Client: Which surface of the target does the binder cover?

Consultant: A mostly helical patch, with neighboring loops and a little strand, on a STAS/SEC14 domain-containing protein from a Betaproteobacteria bacterium. Our 94-residue minibinder meets it with its second and third helices. Every structure and binding effect here is computed, not measured.

Client: These are the sequences.

Target: MLHFDIEPRRGYLYVTVTGELSIADAEKALLEMLGVAARERQPRILVDCSRLQGEWNPDDRYAVGTFLAAQVERMASQFPQTPRIAVYAIAPLMDPNRYFQTVATNRGAQVRSSDSLQELLSWLGV

Starting binder: SDEYFRRALRQLEEKRRQLEELLRRVRDPQIREQILMNLRSIENMRKFIREYRRSGGSPSYKYTEEQLQRQFRLGMRILNEYIARVREALRRAQ

Backbone model:
Amino acid sequence: MLHFDIEPRRGYLYVTVTGELSIADAEKALLEMLGVAARERQPRILVDCSRLQGEWNPDDRYAVGTFLAAQVERMASQFPQTPRIAVYAIAPLMDPNRYFQTVATNRGAQVRSSDSLQELLSWLGV
Amino acid sequence: SDEYFRRALRQLEEKRRQLEELLRRVRDPQIREQILMNLRSIENMRKFIREYRRSGGSPSYKYTEEQLQRQFRLGMRILNEYIARVREALRRAQ
Repeated sequence: MLHFDIEPRRGYLYVTVTGELSIADAEKALLEMLGVAARERQPRILVDCSRLQGEWNPDDRYAVGTFLAAQVERMASQFPQTPRIAVYAIAPLMDPNRYFQTVATNRGAQVRSSDSLQELLSWLGV
Repeated sequence: SDEYFRRALRQLEEKRRQLEELLRRVRDPQIREQILMNLRSIENMRKFIREYRRSGGSPSYKYTEEQLQRQFRLGMRILNEYIARVREALRRAQ
């Protein structure tokens, strides 16, 4: 079971994710996060997965990346600009091949994953 | 097997050349950034394949051979799909 907490901060949303990783739960969490961000008109989102348990295989990363890009495209009119979604993750969840961000970015989303929180905050411009 | 990964490296070099050619033709800054990201992804895959080959396929390497082959197959799928998307975008801009 995934659990997440969304904390508005100055200039971005800070989302903390805990529990066990599953594809269905990840997709639901992304939809909820995007919904809150749209309602707050906040296109800058940091997703802190550093406490998340589990590991994804490459096909899971492809599926979630594809799903995220599709939702961003569908919700484009609800944001003042294309959302930037930063994902803070550490090994083994952090994919050294970066397939999640690559798949999503190839489809027009703005996604970056890293094991450096400071790099991600800089990318978000906060 | 070592022969699988030699072929994999050749295939990755072919995709690198295709992306470099597209990069010379594409003017859109967003698409150019995407191409550069995919070029970095190719280099990362080549790094893991070369590390695996240099290790002699040691079990202590980060990936098993099966996992690395799976990573490569997905990487190629992502690259092929992306290249097709860029080519279509260029066609529609004419």

Each variant is compared with the parent sequence, meaning the best design so far. What does Arg40→Gln + Leu74→Val do to the binder?

Consultant: It is computed to be favorable and becomes the parent sequence. Position 40, in helix 2, has no steady target contact either way. In helix 3, the smaller Val74 keeps leucine's contacts with the target's Pro58 and Tyr99, trading Tyr62 for Asp59. Binder Met37 also reaches target Gln101. The helices may seat better, but neither change can be credited alone.

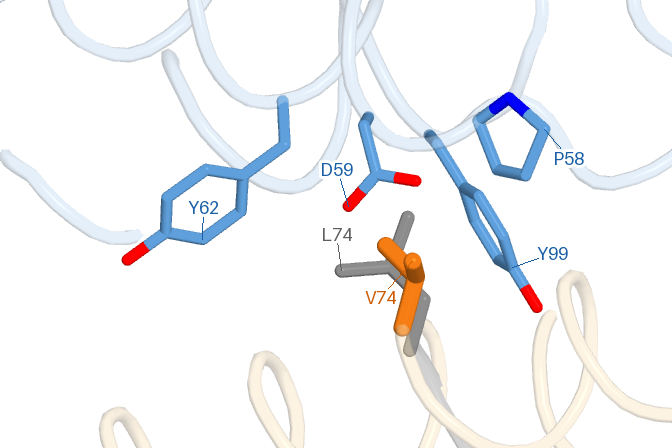
Leu74→Val beside Pro58, Asp59, Tyr62 and Tyr99, with the old side chain gray, the new one orange and target residues blue. Each close-up shows one of several predicted models, with close polar atoms joined by dashes; the text counts only contacts that most of the models share.

Client: What about Gln71→Lys + Tyr82→Leu, both in helix 3?

Consultant: The pair is computed to be neutral, so the parent sequence stays. Lys71 keeps glutamine's contacts with the target's Pro58, Asn97 and Tyr99 and adds a salt bridge to Asp95. Leu82 rests against target Asn106, as tyrosine does. An exposed salt bridge competes with water, which may explain why it brings no net gain.

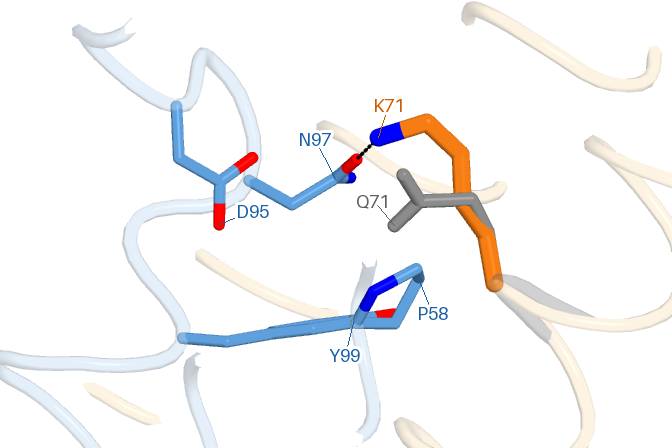
Gln71→Lys with the target's Pro58, Asp95, Asn97 and Tyr99.

Client: And Asn38→His + Glu81→Ile?

Consultant: That is computed to be strongly unfavorable, and the variant cannot be placed reliably on the target. In the parent sequence, Asn38 on helix 2 hydrogen-bonds to the target's Asn106, while Glu81 on helix 3 hydrogen-bonds to Tyr62 and pairs with Arg107. Isoleucine can make neither polar link, and histidine may not fit where asparagine does. Either could be responsible.

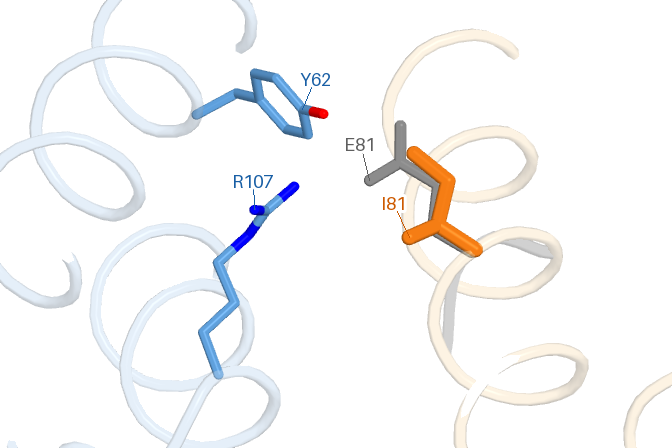
Glu81→Ile, overlaid on the parent sequence's pose, near the target's Tyr62 and Arg107.

Client: How does Glu33→Gln + Tyr63→Val fare?

Consultant: It is computed to make little difference and is not kept. Removing the charge at 33, in helix 2, ends a salt bridge to the target's Arg112. The binder's loop residue Tyr63 only grazes target Pro96, and valine makes no steady contact. Both interactions appear dispensable.

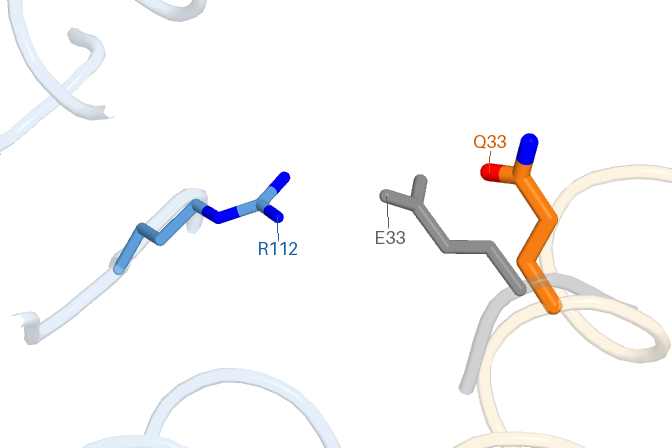
Glu33→Gln and the target's Arg112.

Client: What happens with Ser41→Val + Met45→Leu, in helix 2?

Consultant: This variant is computed to be favorable, and it takes over as the parent sequence. Ser41 only brushes the target's Asn97 and Tyr99, whereas Val41 sits against Thr102. Leu45, like methionine, stays at the margin of Asn97 and Tyr99. A small nonpolar group filling space beside the threonine is a plausible reason, though leucine may contribute too.

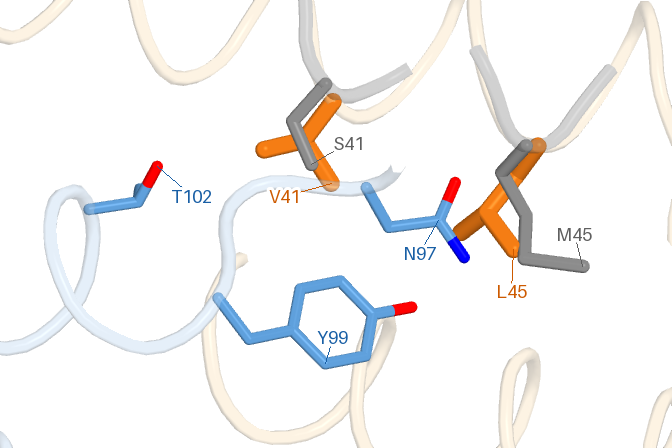
Ser41→Val + Met45→Leu near the target's Asn97, Tyr99 and Thr102.

Client: And Gln30→Asn + Tyr82→Lys?

Consultant: The effect is computed to be neutral, and the parent sequence stands. Shortening residue 30, in helix 2, removes a faint touch on the target's Gly108. Lys82 lies against target Asn106, as tyrosine and leucine do, so that contact seems not to need a ring.

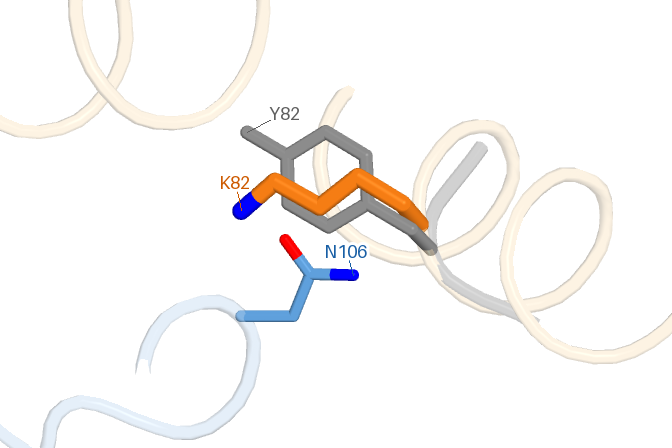
Tyr82→Lys beside the target's Asn106.

Client: What about Met37→Leu + Gln71→Gly?

Consultant: They are computed to be neutral together and are left behind. Leu37, in helix 2, still covers the target's Gln101, Thr102 and Thr105 but misses Arg112, which also loses its salt bridge to binder Glu33. Gly71 gives up target Pro58 and Asn97 yet keeps the backbone hydrogen bond to Tyr99. The side chain at 71 apparently matters little.

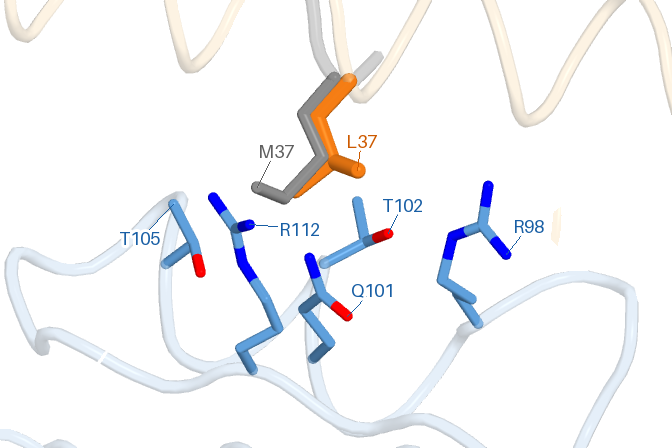
Met37→Leu among the target's Arg98, Gln101, Thr102, Thr105 and Arg112.

Client: How about Val41→Arg + Leu45→Ile?

Consultant: The combination is computed to be unfavorable by a wide margin. Arg41 spreads over the target's Asn97, Tyr99 and Thr102 and hydrogen-bonds to the threonine, while Ile45 remains marginal. However, binder Gln34 and Asn38 lose their hydrogen bonds to target Thr105 and Asn106, and binder Met37 leaves Thr105. The long arginine probably displaces helix 2, costing more than the new contacts return.

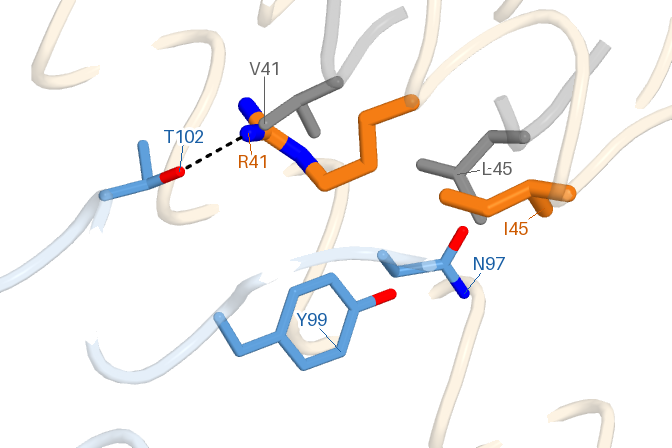
Val41→Arg + Leu45→Ile with the target's Asn97, Tyr99 and Thr102.

Client: What comes of Leu45→Tyr + Glu81→Tyr?

Consultant: No real change is computed, so we keep the parent sequence. Tyr45 just skims the target's Asn97. Tyr81 gives up glutamate's links to target Tyr62 and its salt bridge, but lies against Arg107, while binder Arg85 gains a hydrogen bond to the backbone of target Asn106. Aromatic rings pair well with arginine, which may offset the lost charge.

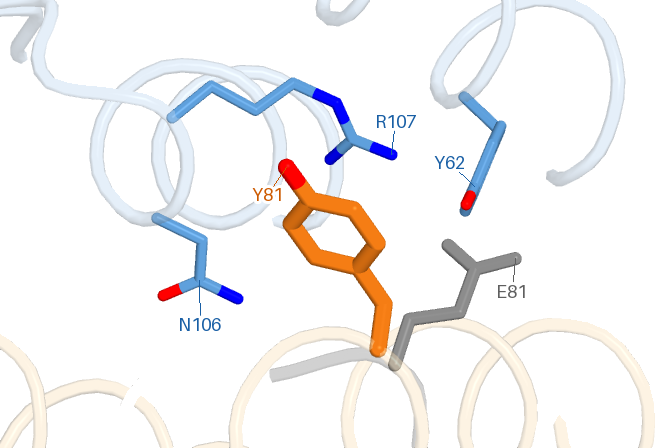
Glu81→Tyr near the target's Tyr62, Asn106 and Arg107.

Client: And Val41→His + Arg85→Met?

Consultant: This pair is computed to be unfavorable. His41 leaves the target's Thr102 for Tyr99 and the backbone of Asn97, and binder Asn44 loses its hydrogen bond to target Pro96. In helix 3, Met85 removes a positive charge near target Arg107, but also most of the contact with it. Bulk at 41 is again a suspect, although the methionine could share the blame.

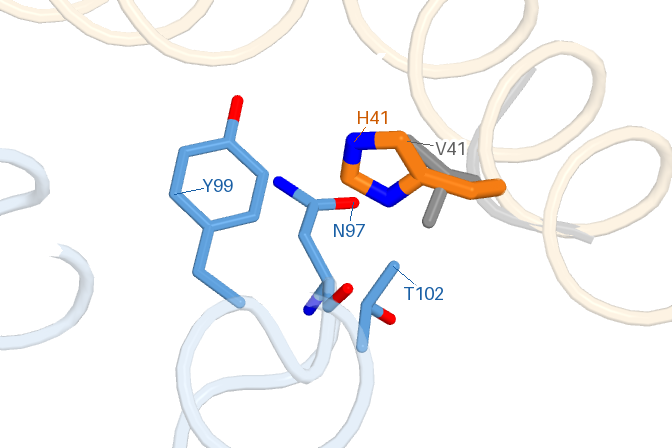
Val41→His with the target's Asn97, Tyr99 and Thr102.

Client: What does Gln71→Ser + Val74→Met give?

Consultant: It is computed to be neutral and is not carried forward. Ser71 lets go of the target's Pro58 but hydrogen-bonds to Asn97 and Tyr99. In this parent sequence Val74 touches target Pro58, Tyr62 and Tyr99; methionine keeps those and adds Asp59. Binder Arg77 loses its hydrogen bond to target Tyr62. The site seems to accept nonpolar side chains of different lengths.

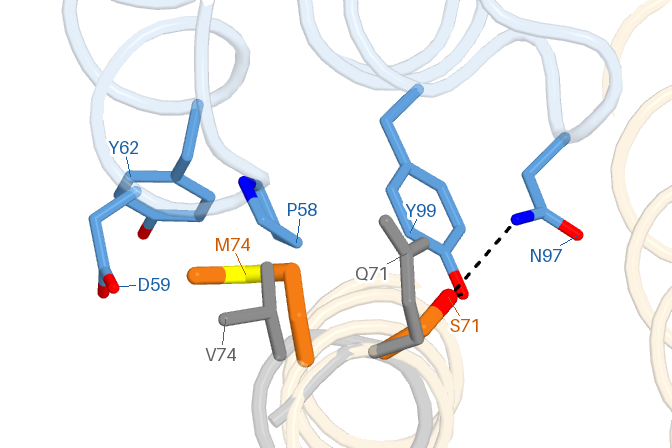
Gln71→Ser + Val74→Met among the target's Pro58, Asp59, Tyr62, Asn97 and Tyr99.

Client: How does Ile78→Ser + Glu81→Tyr turn out?

Consultant: Its effect is computed to be unfavorable. Ile78, in helix 3, nestles among the target's Tyr62, Tyr99 and Val103. Serine keeps only Tyr62 and hydrogen-bonds to Asn106, while Tyr81 again meets Arg107. Binder Val41 also slips off target Thr102. Since Tyr81 is tolerated alongside Tyr45, the likelier cause is a small polar residue leaving this hydrophobic patch unfilled.

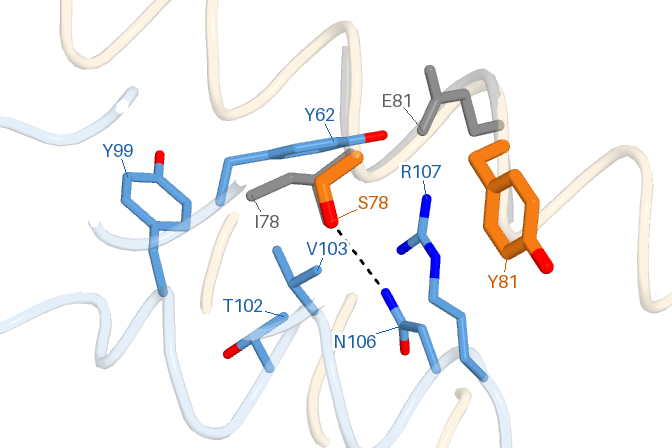
Ile78→Ser + Glu81→Tyr with the target's Tyr62, Tyr99, Val103, Asn106 and Arg107.

Client: What about Met37→Gln + Asn44→Gln, in helix 2?

Consultant: Neither gain nor loss is computed, and the parent sequence remains. Gln37 hydrogen-bonds to the target's Gln101 and Thr102 but no longer covers Thr105 or Arg112. Gln44 exchanges a hydrogen bond to the backbone of target Pro96 for contact with Asn97. The polar surface facing 37 seems to suit hydrogen bonding about as well as nonpolar contact.

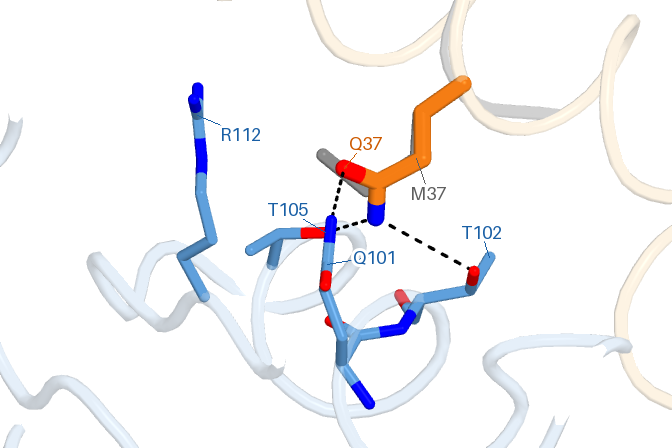
Met37→Gln near the target's Gln101, Thr102, Thr105 and Arg112.

Client: And Phe48→Leu + Ile78→Pro?

Consultant: That variant is computed to be highly unfavorable. Phe48, in helix 2, lies over the target's Pro96 and Asn97, whereas leucine hardly reaches Asn97. Pro78 retains target Tyr62 and Val103 but loses Tyr99. Proline also lacks the backbone NH that a helix needs, so it may distort helix 3. The two effects cannot be separated here.

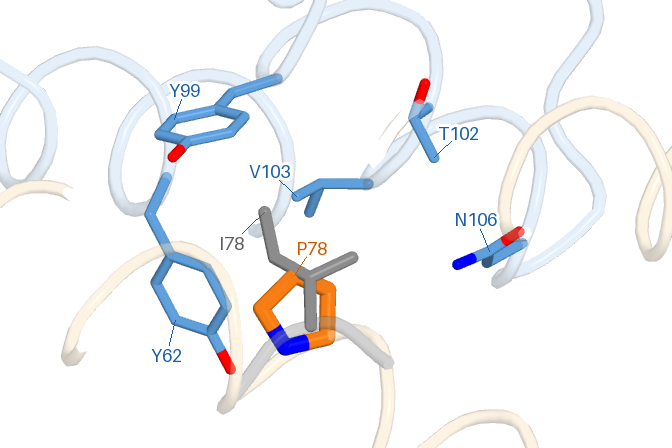
Ile78→Pro beside the target's Tyr62, Tyr99, Thr102, Val103 and Asn106.

Client: What is the result of Met37→Phe + Leu45→Val?

Consultant: It is computed to be neutral, leaving the parent sequence in place. Phe37 holds on to the target's Thr105 and Arg112 but releases Gln101 and Thr102. Val45 and binder Val41 both now meet target Tyr99. The contacts appear to be redistributed without net benefit.

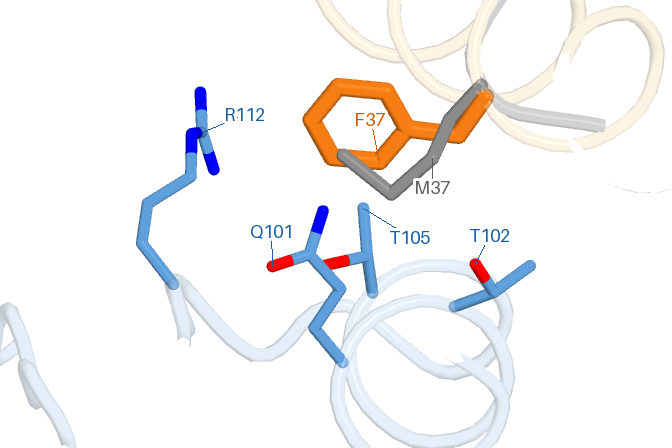
Met37→Phe with the target's Gln101, Thr102, Thr105 and Arg112.

Client: How about Met37→Glu + Gln71→Met?

Consultant: These changes are computed to be neutral overall and are not adopted. Glu37 hydrogen-bonds to the target's Gln101, Thr102 and Thr105, with no salt bridge to Arg112. Met71 loses the hydrogen bond to target Asn97 but keeps Pro58 and its own backbone bond to Tyr99. Both positions look permissive.

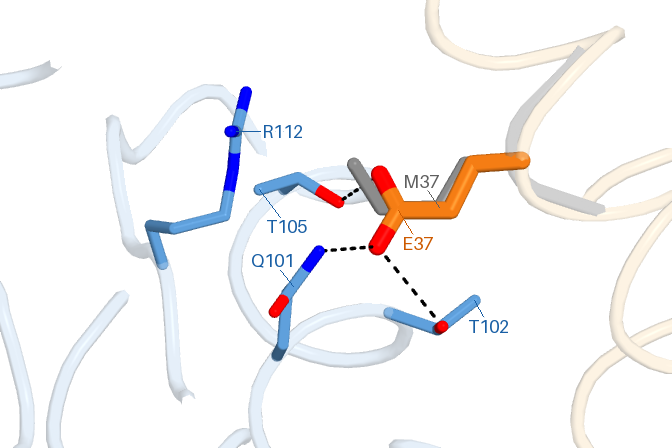
Met37→Glu among the target's Gln101, Thr102, Thr105 and Arg112.

Client: And Ile78→Ala + Glu81→Ser?

Consultant: The outcome is computed to be unfavorable. Ala78 reaches the target's Tyr62 but not Tyr99 or Val103. Ser81 has only fleeting contact with target Tyr62 and Arg107, and binder Arg77 loses its hydrogen bond to that tyrosine. Shrinking both residues probably leaves this part of the interface poorly filled.

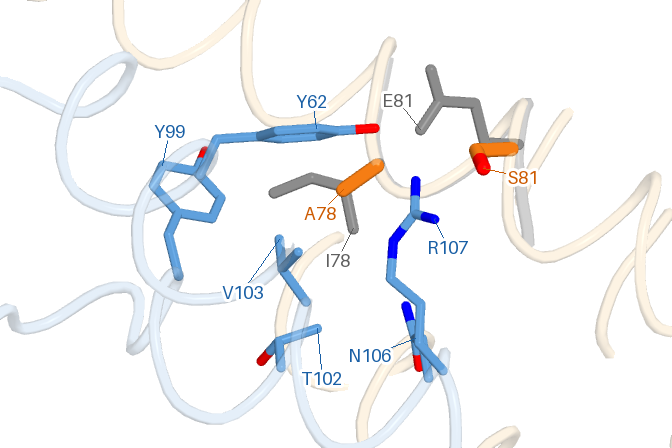
Ile78→Ala + Glu81→Ser near the target's Tyr62, Tyr99, Val103 and Arg107.

Client: Which design is best overall?

Consultant: The one carrying Arg40→Gln + Ser41→Val + Met45→Leu + Leu74→Val. It is computed to be far more favorable than the start, with a confidently predicted interface.

Final binder: SDEYFRRALRQLEEKRRQLEELLRRVRDPQIREQILMNLQVIENLRKFIREYRRSGGSPSYKYTEEQLQRQFRVGMRILNEYIARVREALRRAQ

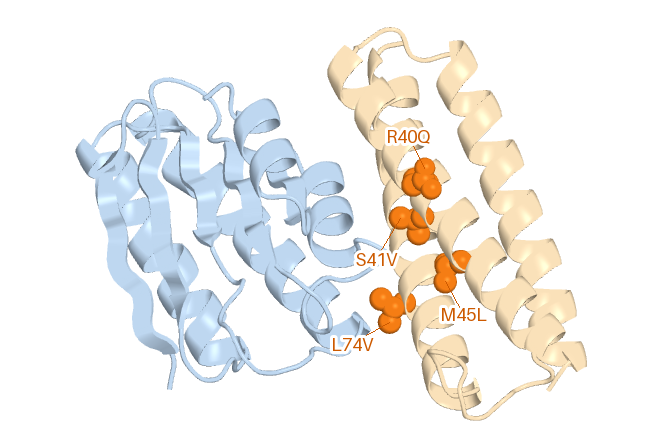
The final complex, with the target pale blue, the binder pale orange and side chains that differ from the start as orange spheres.

Client: So what does this target want from a binder?

Consultant: The predictions favor a nonpolar center: isoleucine at binder position 78 against the target's Tyr62, Tyr99 and Val103, valine or methionine at 74 by Pro58, and a compact valine at 41 against Thr102. Around it, they favor glutamate at 81, or tyrosine in one setting, facing target Arg107. They also support keeping binder Asn38 for target Asn106 and binder Phe48 for target Pro96 and Asn97, though these positions, like all the others, change only in pairs.

Binder positions 37, 45, 71 and 82 tolerate varied side chains, and extra hydrogen bonds or salt bridges there bring no predicted gain. The modelled variants argue against arginine or histidine at 41, small residues or proline at 78, and replacing Asn38 and Glu81 together.